Scientist: The target is an Smr domain-containing protein from Alphaproteobacteria: MDVSQVFDLNGKGAVEALALVEAALQEQRRDEEVKLWFKFDPPQPGGGETLFQPVGRRLRDAIKHGHAVRAMPAQGGGWIVRLAAKVR

The starting antibody Fv, with heavy (HC) and light (LC) chains each numbered sequentially, is: VH: QVQLQQSGAELARPGASVKLSCKASGYLFEVYRIQWLKQRPGQGLEWIGAILPLFGRTKFTQKFKDKATLTADKSSTTAYMQLSSLASEDSAVYYCAREELKDREIDYWGQGTTLTVSS VL: QAVVTQESALTTSPGETVTLTCRSSTGAVTTGHYPNWVQEKPDHLFTGLIGGTSNRVPGVPARFSGSLIGDKAALIITGAQTEDEAIYFCALYHGDIWVFGGGTKLTVL

In silico complex, binder last:
């Protein structure tokens, strides 16, 4: 998979992880579509906080508003997202 | 506790440059935008510009785009504003403030840095 | 460039409800302008009160609330207290920049 950038969300709580996702969605410079990997391990039994659903919800919202084209679960954990081009 | 600690008062001569700092703590520095504002005596707030430390991306009003330079050092969690070609109208108190990106909330403010430009 | 207009001064009494307003020269204020309210007290002490129209900053007393009323953003102080005497600034987001109003001086007698 040829991604433009990887954001490792491991070790972050939901507030910090979602803040980083928001920053990437708002401020990643892109003249064309780019692929990003929001990387985090899948939850372990009895483990800590899961980011899969809250990050997925934010990415789905980005698609609804035309900021992203597609989002899908990553084989290495987390989400792969294709961002729409953003000139401004 | 979110805290923005600004550098101490500055005295400068006309034509010089000054670099003001804003040390952030208590949050993930790189993913919140840092705003910079100017307040002259007896006047309201004037927005200068902002920086998002994660990417170093900056925005300015037209008035300040050639006056101010914004930088951020992620390792020290410190934002900087350099003001160039100082003149008497640059004498003011300068503030940094944090913006949360999702809802664009300007929530925490530094204590201000007084700059006096004297001939 | 947009101009943000606030009342220059308002006077209220302890226990009264007072409403400060914030108007944009470009038309109706919407949630897309992300209205923010900031309090300035003596010695240049700035405190964020309300962001994103109605979201109270942690630690801000519950008597402060924000909303849209008609075409304006509003800061409502329900049961004003003497320590609320201050200058209140509104900020509106207009196409990648923030525009601040001139501030409202609130006197509590």
């Amino acid at each position: 998979m040829d991604v433009s950038q990887v954001f490792d969300l491991n070790g972050k709580g939901a507030v910090e992880a979602l803040a980083l996702v928001e920053a990437a969605l708002q401020e990643q410079r892109r003249d064309e579509e780019v692929k990003l990997w929001f990387k985090f391990d899948p939850p372990q039994p009895g483990g800590g906080e899961t980011l899969f659903q809250p990050v997925g919800r934010r990415l789905r919202d980005a698609i609804k508003h035309g900021h992203a084209v597609r989002a899908m679960p990553a084989q290495g954990g987390g989400w792969i997202v294709r961002l729409a081009a953003k000139v401004r | 506790q979110v805290q923005l600690q600004q550098s101490g008062a500055e005295l400068a001569r006309p034509g010089a440059s000054v670099k003001l700092s804003c040390k952030a703590s208590g949050y993930l520095f790189e993913v919140y935008r840092i705003q910079w504002l100017k307040q002259r005596p007896g006047q309201g707030l004037e927005w200068i510009g902002a920086i998002l430390p994660l990417f170093g991306r900056t925005k300015f009003t037209q008035k300040f785009k050639d006056k101010a330079t914004l930088t951020a050092d992620k390792s020290s969690t410190t934002a900087y504003m350099q003001l160039s070609s100082l003149a008497s109208e640059d004498s003011a108190v300068y503030y940094c403030a944090r913006e949360e990106l999702k809802d664009r909330e300007i929530d925490y403010w530094g204590q201000g840095t007084t700059l006096t430009v004297s001939s | 460039q947009a101009v943000v207009t606030q009342e220059s001064a308002l006077t209220t009494s302890p226990g009264e409800t007072v409403t400060l307003t914030c108007r944009s020269s470009t038309g109706a204020v919407t949630t897309g302008h992300y209205p923010n309210w900031v309090q300035e007290k003596p010695d240049h002490l700035f405190t964020g009160l309300i962001g994103g129209t109605s979201n109270r900053v942690p630690g801000v007393p519950a008597r402060f609330s924000g909303s849209l009323i008609g075409d304006k953003a509003a800061l409502i102080i329900t049961g004003a207290q003497t320590e609320d005497e201050a200058i209140y600034f509104c900020a509106l987001y207009h196409g990648d920049i923030w525009v601040f109003g001139g501030g409202t001086k609130l006197t509590v007698l």

Colleague: All structures and binding effects here are computed predictions, not measurements.

Scientist: How does LC Asp96Glu change affinity for the target?

Colleague: It probably leaves it about unchanged, so the starting design remains the parent. This CDR-L3 side chain gets longer and keeps its charge, but neither version holds a steady target contact.

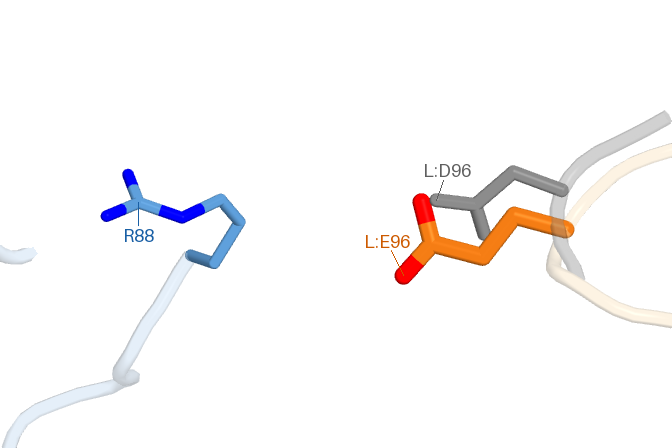
LC Asp96Glu and target Arg88, with the old side chain gray, the new one orange and target residues blue. Throughout, dashed lines are the polar contacts of just the one model drawn; the discussion ignores those that don't recur across predictions.

Scientist: In which direction do HC Tyr32Trp, Arg57Lys and Leu101His push binding?

Colleague: Downward, by prediction, with no reliable pose. In the parent, HC Tyr32 only grazes target Val15, while HC Arg57 in CDR-H2 forms a salt bridge and a backbone hydrogen bond with target Glu27. HC Leu101 in CDR-H3 rests on target Ala23, where a polar histidine may fit poorly.

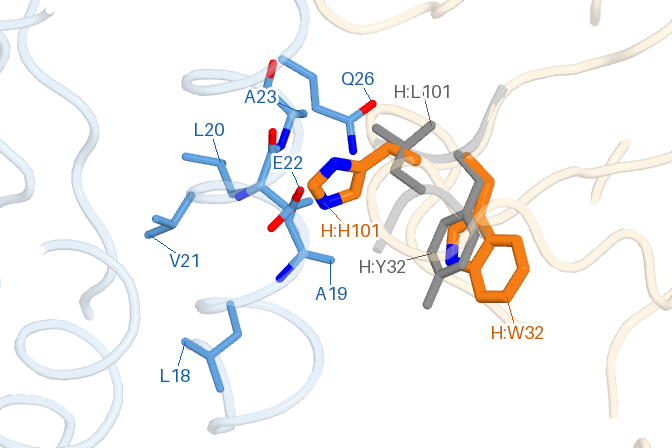
HC Leu101His and Tyr32Trp, laid onto the parent's pose, near target Ala19, Glu22, Ala23 and Gln26.

Scientist: Are HC Val31Ile, Leu52His and Phe55Met neutral for binding?

Colleague: No, they're predicted to be very detrimental, and the pose is uncertain. HC Val31 in CDR-H1 normally covers Ala19, Leu20 and Ala23 on a target helix. In CDR-H2, HC Leu52 lies against target Glu27, and HC Phe55 against target Phe7, Ala24, Glu27 and Gln28. Reshaping all three may spoil the nonpolar fit.

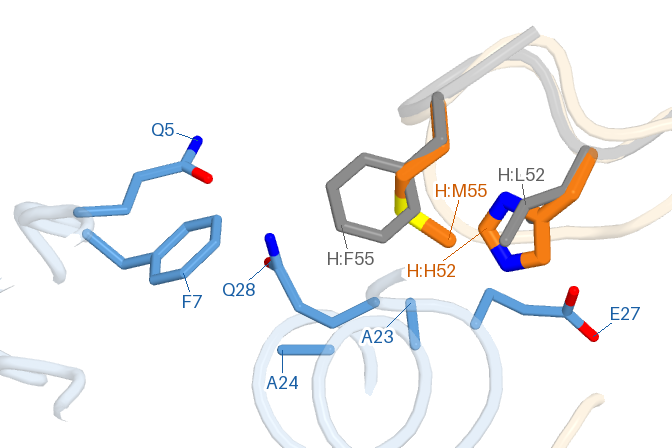
HC Phe55Met and Leu52His, laid onto the parent's pose, near target Phe7, Ala24 and Glu27.

Scientist: Where does the candidate with HC Tyr32Ser, Arg33Asn and Leu101Val stand relative to the parent?

Colleague: Behind it in predicted binding, without a dependable pose. HC Arg33 in CDR-H1 hydrogen-bonds to target Gln26 and pairs with Glu27. Asparagine may be too short to do that, and valine may reach target Ala23 less well, but the effects can't be separated.

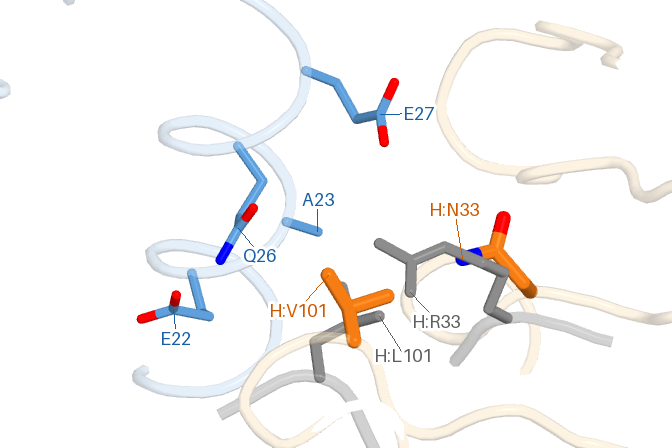
HC Leu101Val and Arg33Asn near target Ala23, Gln26 and Glu27.

Scientist: Do HC Leu28Ser, Tyr32Met and Leu52Ile improve recognition of the target?

Colleague: No, predicted recognition is about the same, so the parent stays. HC Ser28 in CDR-H1 touches target Glu16 as leucine does, and HC Met32 gives up only a marginal contact. HC Ile52 keeps target Glu27 and adds Ala23, while HC Val31 loses Ala23, so the packing seems merely redistributed.

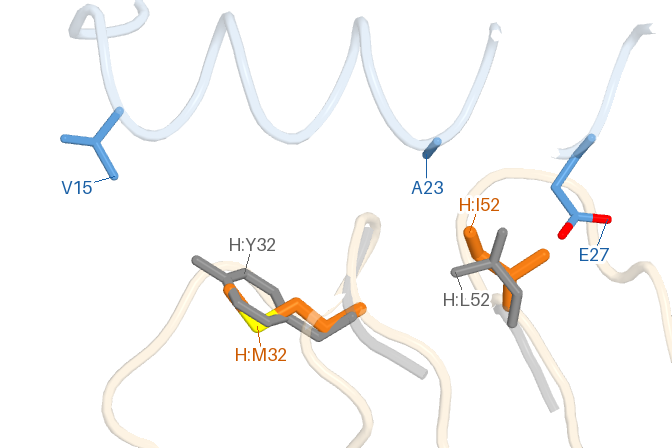
HC Leu52Ile and Tyr32Met near target Val15, Ala23 and Glu27.

Scientist: Might HC Tyr32Ile, Leu101Gly and Lys102Leu make it bind more poorly?

Colleague: Yes, much poorer binding is expected, and no convincing pose emerges. Glycine removes the side chain that covers target Ala23 and could loosen CDR-H3, whose backbone hydrogen-bonds to target Gln26. HC Lys102 lies against target Glu22, an acidic neighbour that may suit leucine less.

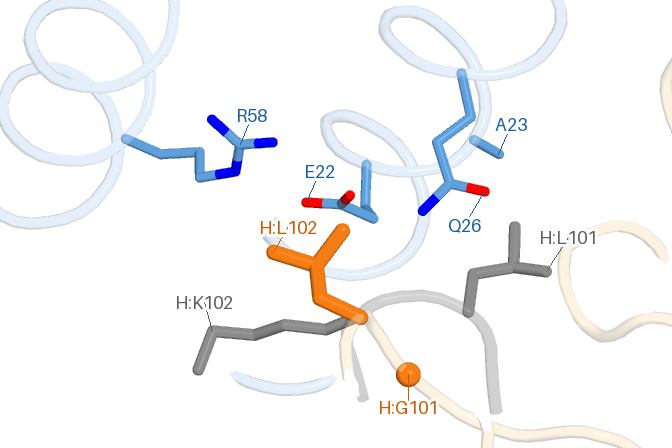
HC Lys102Leu and Leu101Gly, laid onto the parent's pose, near target Glu22, Ala23 and Gln26.

Scientist: What do HC Leu28Ile, Arg57Lys and Arg104Lys do to affinity?

Colleague: They probably lower it, and the binder can't be placed confidently. In the parent, HC Leu28 meets target Glu16, HC Arg57 grips target Glu27, and HC Arg104 in CDR-H3 just brushes target Gln26. Lysine keeps arginine's charge but not its flat hydrogen-bonding group, so preserving charge may not be enough.

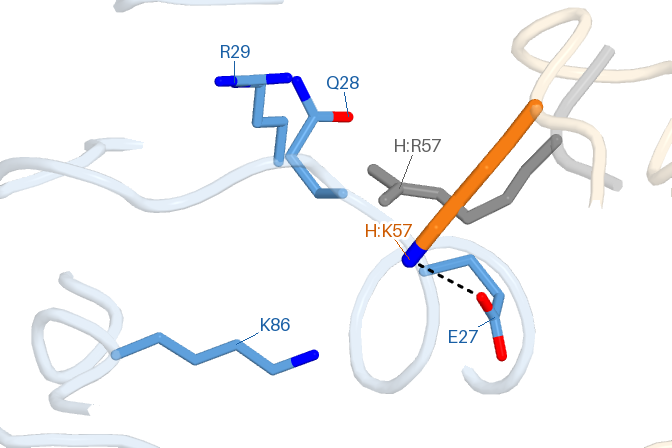
HC Arg57Lys near target Glu27, Gln28 and Arg29.

Scientist: Which way do HC Leu28Thr, Phe55Ile and Lys102Pro move binding?

Colleague: Sharply downward in the predictions, with no trustworthy pose. Isoleucine branches close to the backbone and may fit badly where the HC Phe55 ring meets target Phe7 and Ala24. Proline could also distort CDR-H3 beside target Glu22. Neither explanation is tested alone.

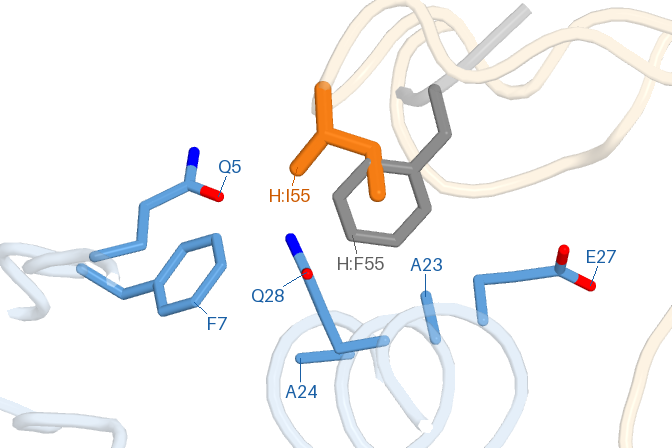
HC Phe55Ile near target Phe7, Ala24, Glu27 and Gln28.

Scientist: Is HC Arg57Asn a neutral change?

Colleague: No, it's predicted to be beneficial, and this becomes the parent. Arginine pairs with target Glu27 but also presses against Arg29, a like charge in a target loop. Asparagine trades the salt bridge for a hydrogen bond to Glu27 and leaves Arg29 alone. Relief of repulsion may explain the gain in this setting.

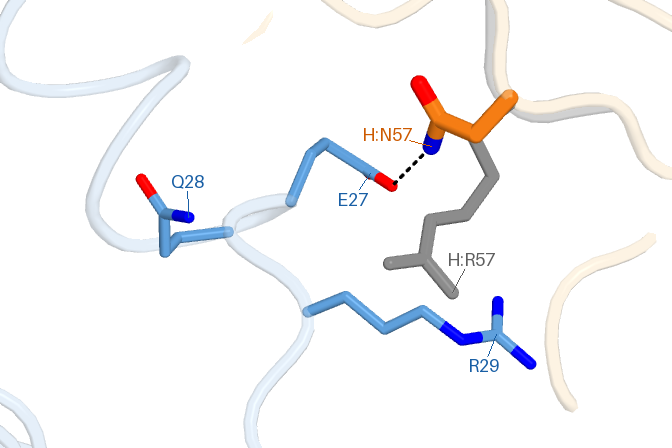
HC Arg57Asn near target Glu27, Gln28 and Arg29.

Scientist: Where do HC Arg33Asp, Leu52Ala and Arg104Asn put the candidate against that parent?

Colleague: Far behind in modelled binding, with its pose unresolved. Aspartate puts a negative charge where HC Arg33 pairs with target Glu27, and alanine strips away most of the HC Leu52 side chain lying against that glutamate. Repulsion and lost packing are both plausible, while the HC Arg104 contact is marginal to begin with.

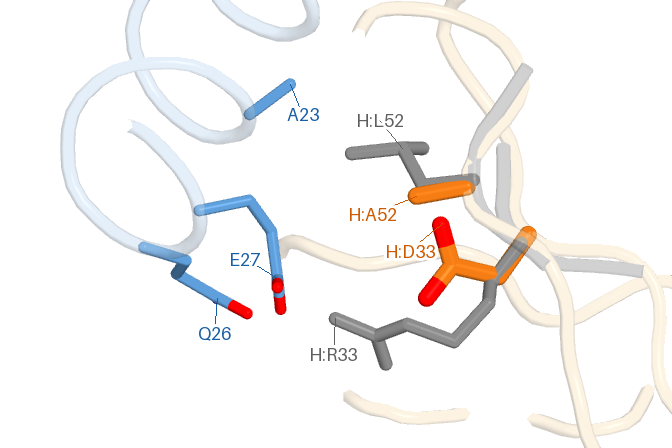
HC Arg33Asp and Leu52Ala, laid onto the parent's pose, near target Ala23, Gln26 and Glu27.

Scientist: Does HC Phe55Leu give better recognition?

Colleague: No, predicted recognition worsens. Leucine still touches target Phe7, Glu27 and Gln28 but misses Ala24. HC Leu54 picks up target Phe7, while HC Lys102 loses target Glu22. With these neighbours, the smaller side chain seems to fill the site less well.

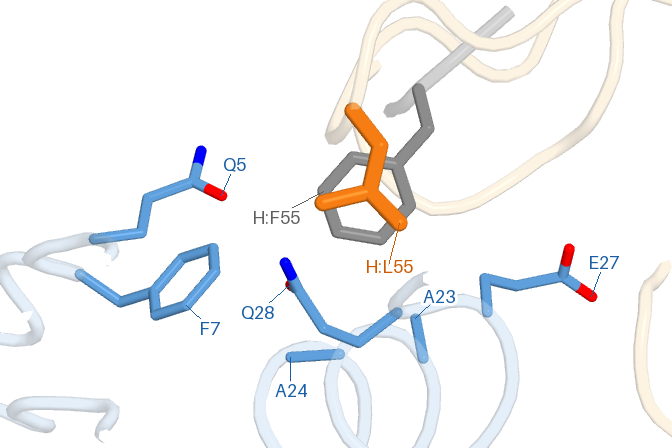
HC Phe55Leu near target Phe7, Ala24, Glu27 and Gln28.

Scientist: Would you expect poorer binding from HC Arg33Ser and Asn57Arg with LC Asp96Asn?

Colleague: Yes, poorer binding is expected. HC Ser33 loses the bonds to target Gln26 and Glu27. HC Arg57 regains its salt bridge to Glu27 along with its awkward closeness to target Arg29, and LC Asn96 only skims target Arg88. HC Lys59 and Arg104 also pair with Glu27, so extra salt bridges apparently don't compensate.

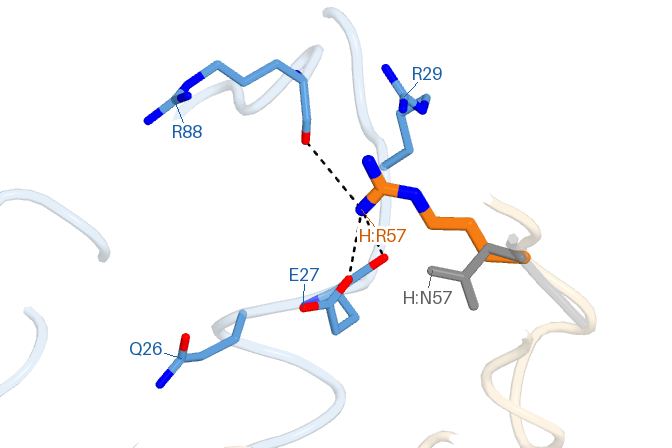
HC Asn57Arg near target Gln26, Glu27 and Arg29.

Scientist: How is affinity affected by HC Leu28Lys, Arg33Ser and Leu52Asn?

Colleague: It probably falls a long way, and there's no reliable pose. Lysine might complement target Glu16, but serine again removes the long side chain that reaches target Gln26 and Glu27. Polar asparagine also replaces the leucine lying against Glu27, so that glutamate may be left poorly enclosed.

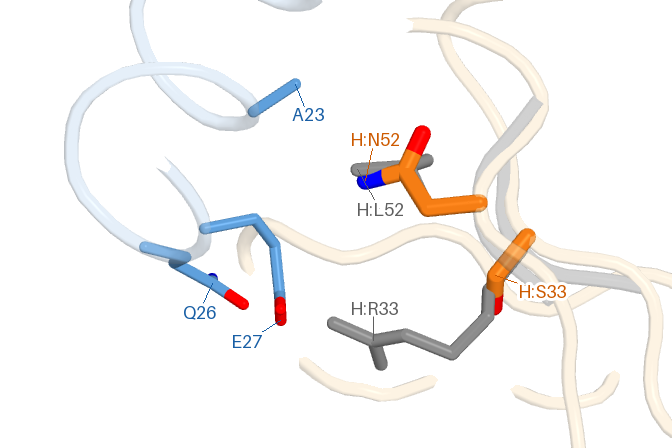
HC Leu52Asn and Arg33Ser, laid onto the parent's pose, near target Ala23, Gln26 and Glu27.

Scientist: In which direction does LC Asp96Glu push binding in the current parent?

Colleague: Nowhere much in the predictions, so it isn't kept. Glutamate now forms a salt bridge with target Arg88, where aspartate has no steady partner. Such a pair may gain little if it remains exposed to water.

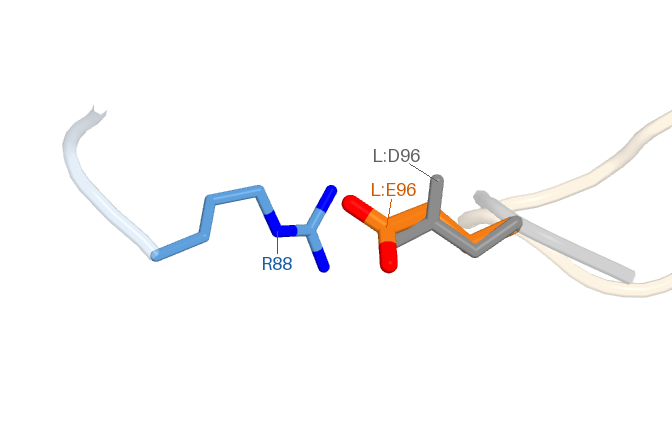
LC Asp96Glu and target Arg88.

Scientist: Are HC Arg33Tyr, Phe55Leu and Thr58Ala neutral together?

Colleague: No, they're predicted to be beneficial, and all three pass into the new parent. HC Tyr33 both hydrogen-bonds to target Glu27 and lies against it, replacing the salt bridge. HC Leu55 touches target Phe7, Ala24 and Glu27, while position 58 has no steady contact before or after.

Elsewhere, HC Leu28 gains target Leu20, HC Glu30 pairs with target Lys12, and the HC Leu54 backbone bonds to target Gln5. HC Val31 loses target Ala19, HC Asn57 loses Glu27, and HC Lys102 loses Glu22. Since Phe55Leu alone is unfavorable, the gain presumably needs one or both companion changes, perhaps by reseating the loops.

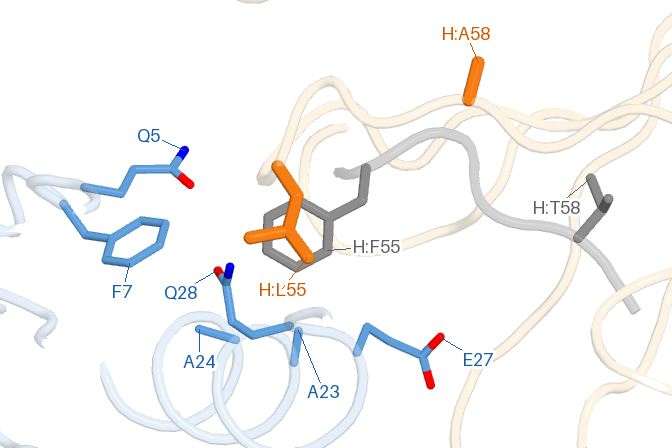
HC Phe55Leu and Thr58Ala near target Gln5, Phe7, Ala24 and Glu27.

Scientist: Where does the LC Gly95Asn candidate stand relative to this parent?

Colleague: About level in predicted binding, so the parent is retained. This CDR-L3 position has no steady target contact with either residue, and the added amide seems to find no partner.

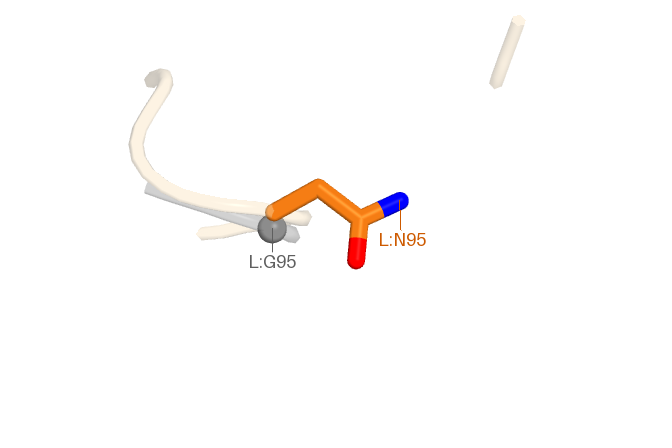
LC Gly95Asn, with no target residue close enough to draw.

Scientist: Do HC Asn57Arg and Glu105Arg with LC Ile97Leu improve recognition?

Colleague: Yes, predicted recognition improves, and all three are kept. HC Asn57 has no steady contact in this parent, whereas arginine lies against target Arg29 despite the like charge. HC 105 in CDR-H3 and LC 97 in CDR-L3 hold no steady target contact in either form. The contacts don't explain the gain, and no single change can take credit.

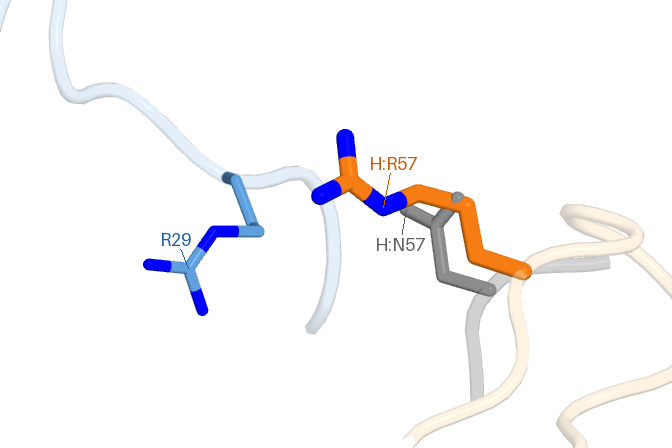
HC Asn57Arg and target Arg29.

Scientist: Which design is best overall?

Colleague: That last candidate, predicted to bind far better than the start, with a moderately confident interface. It carries HC Arg33Tyr, Phe55Leu, Thr58Ala and Glu105Arg plus LC Ile97Leu, with HC 57 back to arginine: VH: QVQLQQSGAELARPGASVKLSCKASGYLFEVYYIQWLKQRPGQGLEWIGAILPLLGRAKFTQKFKDKATLTADKSSTTAYMQLSSLASEDSAVYYCAREELKDRRIDYWGQGTTLTVSS VL: QAVVTQESALTTSPGETVTLTCRSSTGAVTTGHYPNWVQEKPDHLFTGLIGGTSNRVPGVPARFSGSLIGDKAALIITGAQTEDEAIYFCALYHGDLWVFGGGTKLTVL

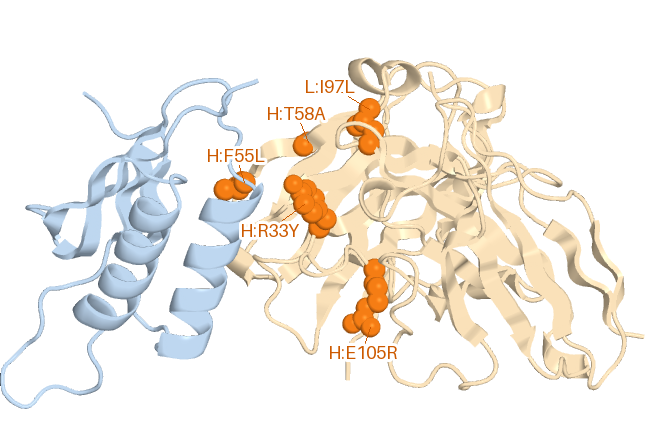
The whole final complex, with the target pale blue, the binder pale orange and side chains that differ from the start as orange spheres.

Scientist: What does this target want from a binder?

Colleague: The predictions favor heavy-chain loops covering the target helix at Leu20, Ala23 and Ala24, and the adjacent strand at Phe7, with nonpolar side chains: HC Val31, Leu54, Leu55 and Leu101. HC Leu28 adds to this, though serine is tolerated in one combination. Backbone hydrogen bonds run from HC 54 and 55 to target Gln5 and from HC 101 to target Gln26, while HC Glu30 pairs with target Lys12.

Target Glu27 is the focal point, enclosed by HC Leu52, Leu55 and Leu101, hydrogen-bonded by HC Tyr33 and paired with HC Arg104. The predictions favor a large hydrogen-bond donor at HC 33 and an aliphatic side chain at HC 52. The better choice at HC 55 and 57 appears to depend on the other residues present.

They argue against short or acidic residues at HC 33, small or polar ones at HC 52, and replacing HC Leu101, although all that evidence comes from combined changes. Adding a salt bridge at LC 96 offers little predicted benefit.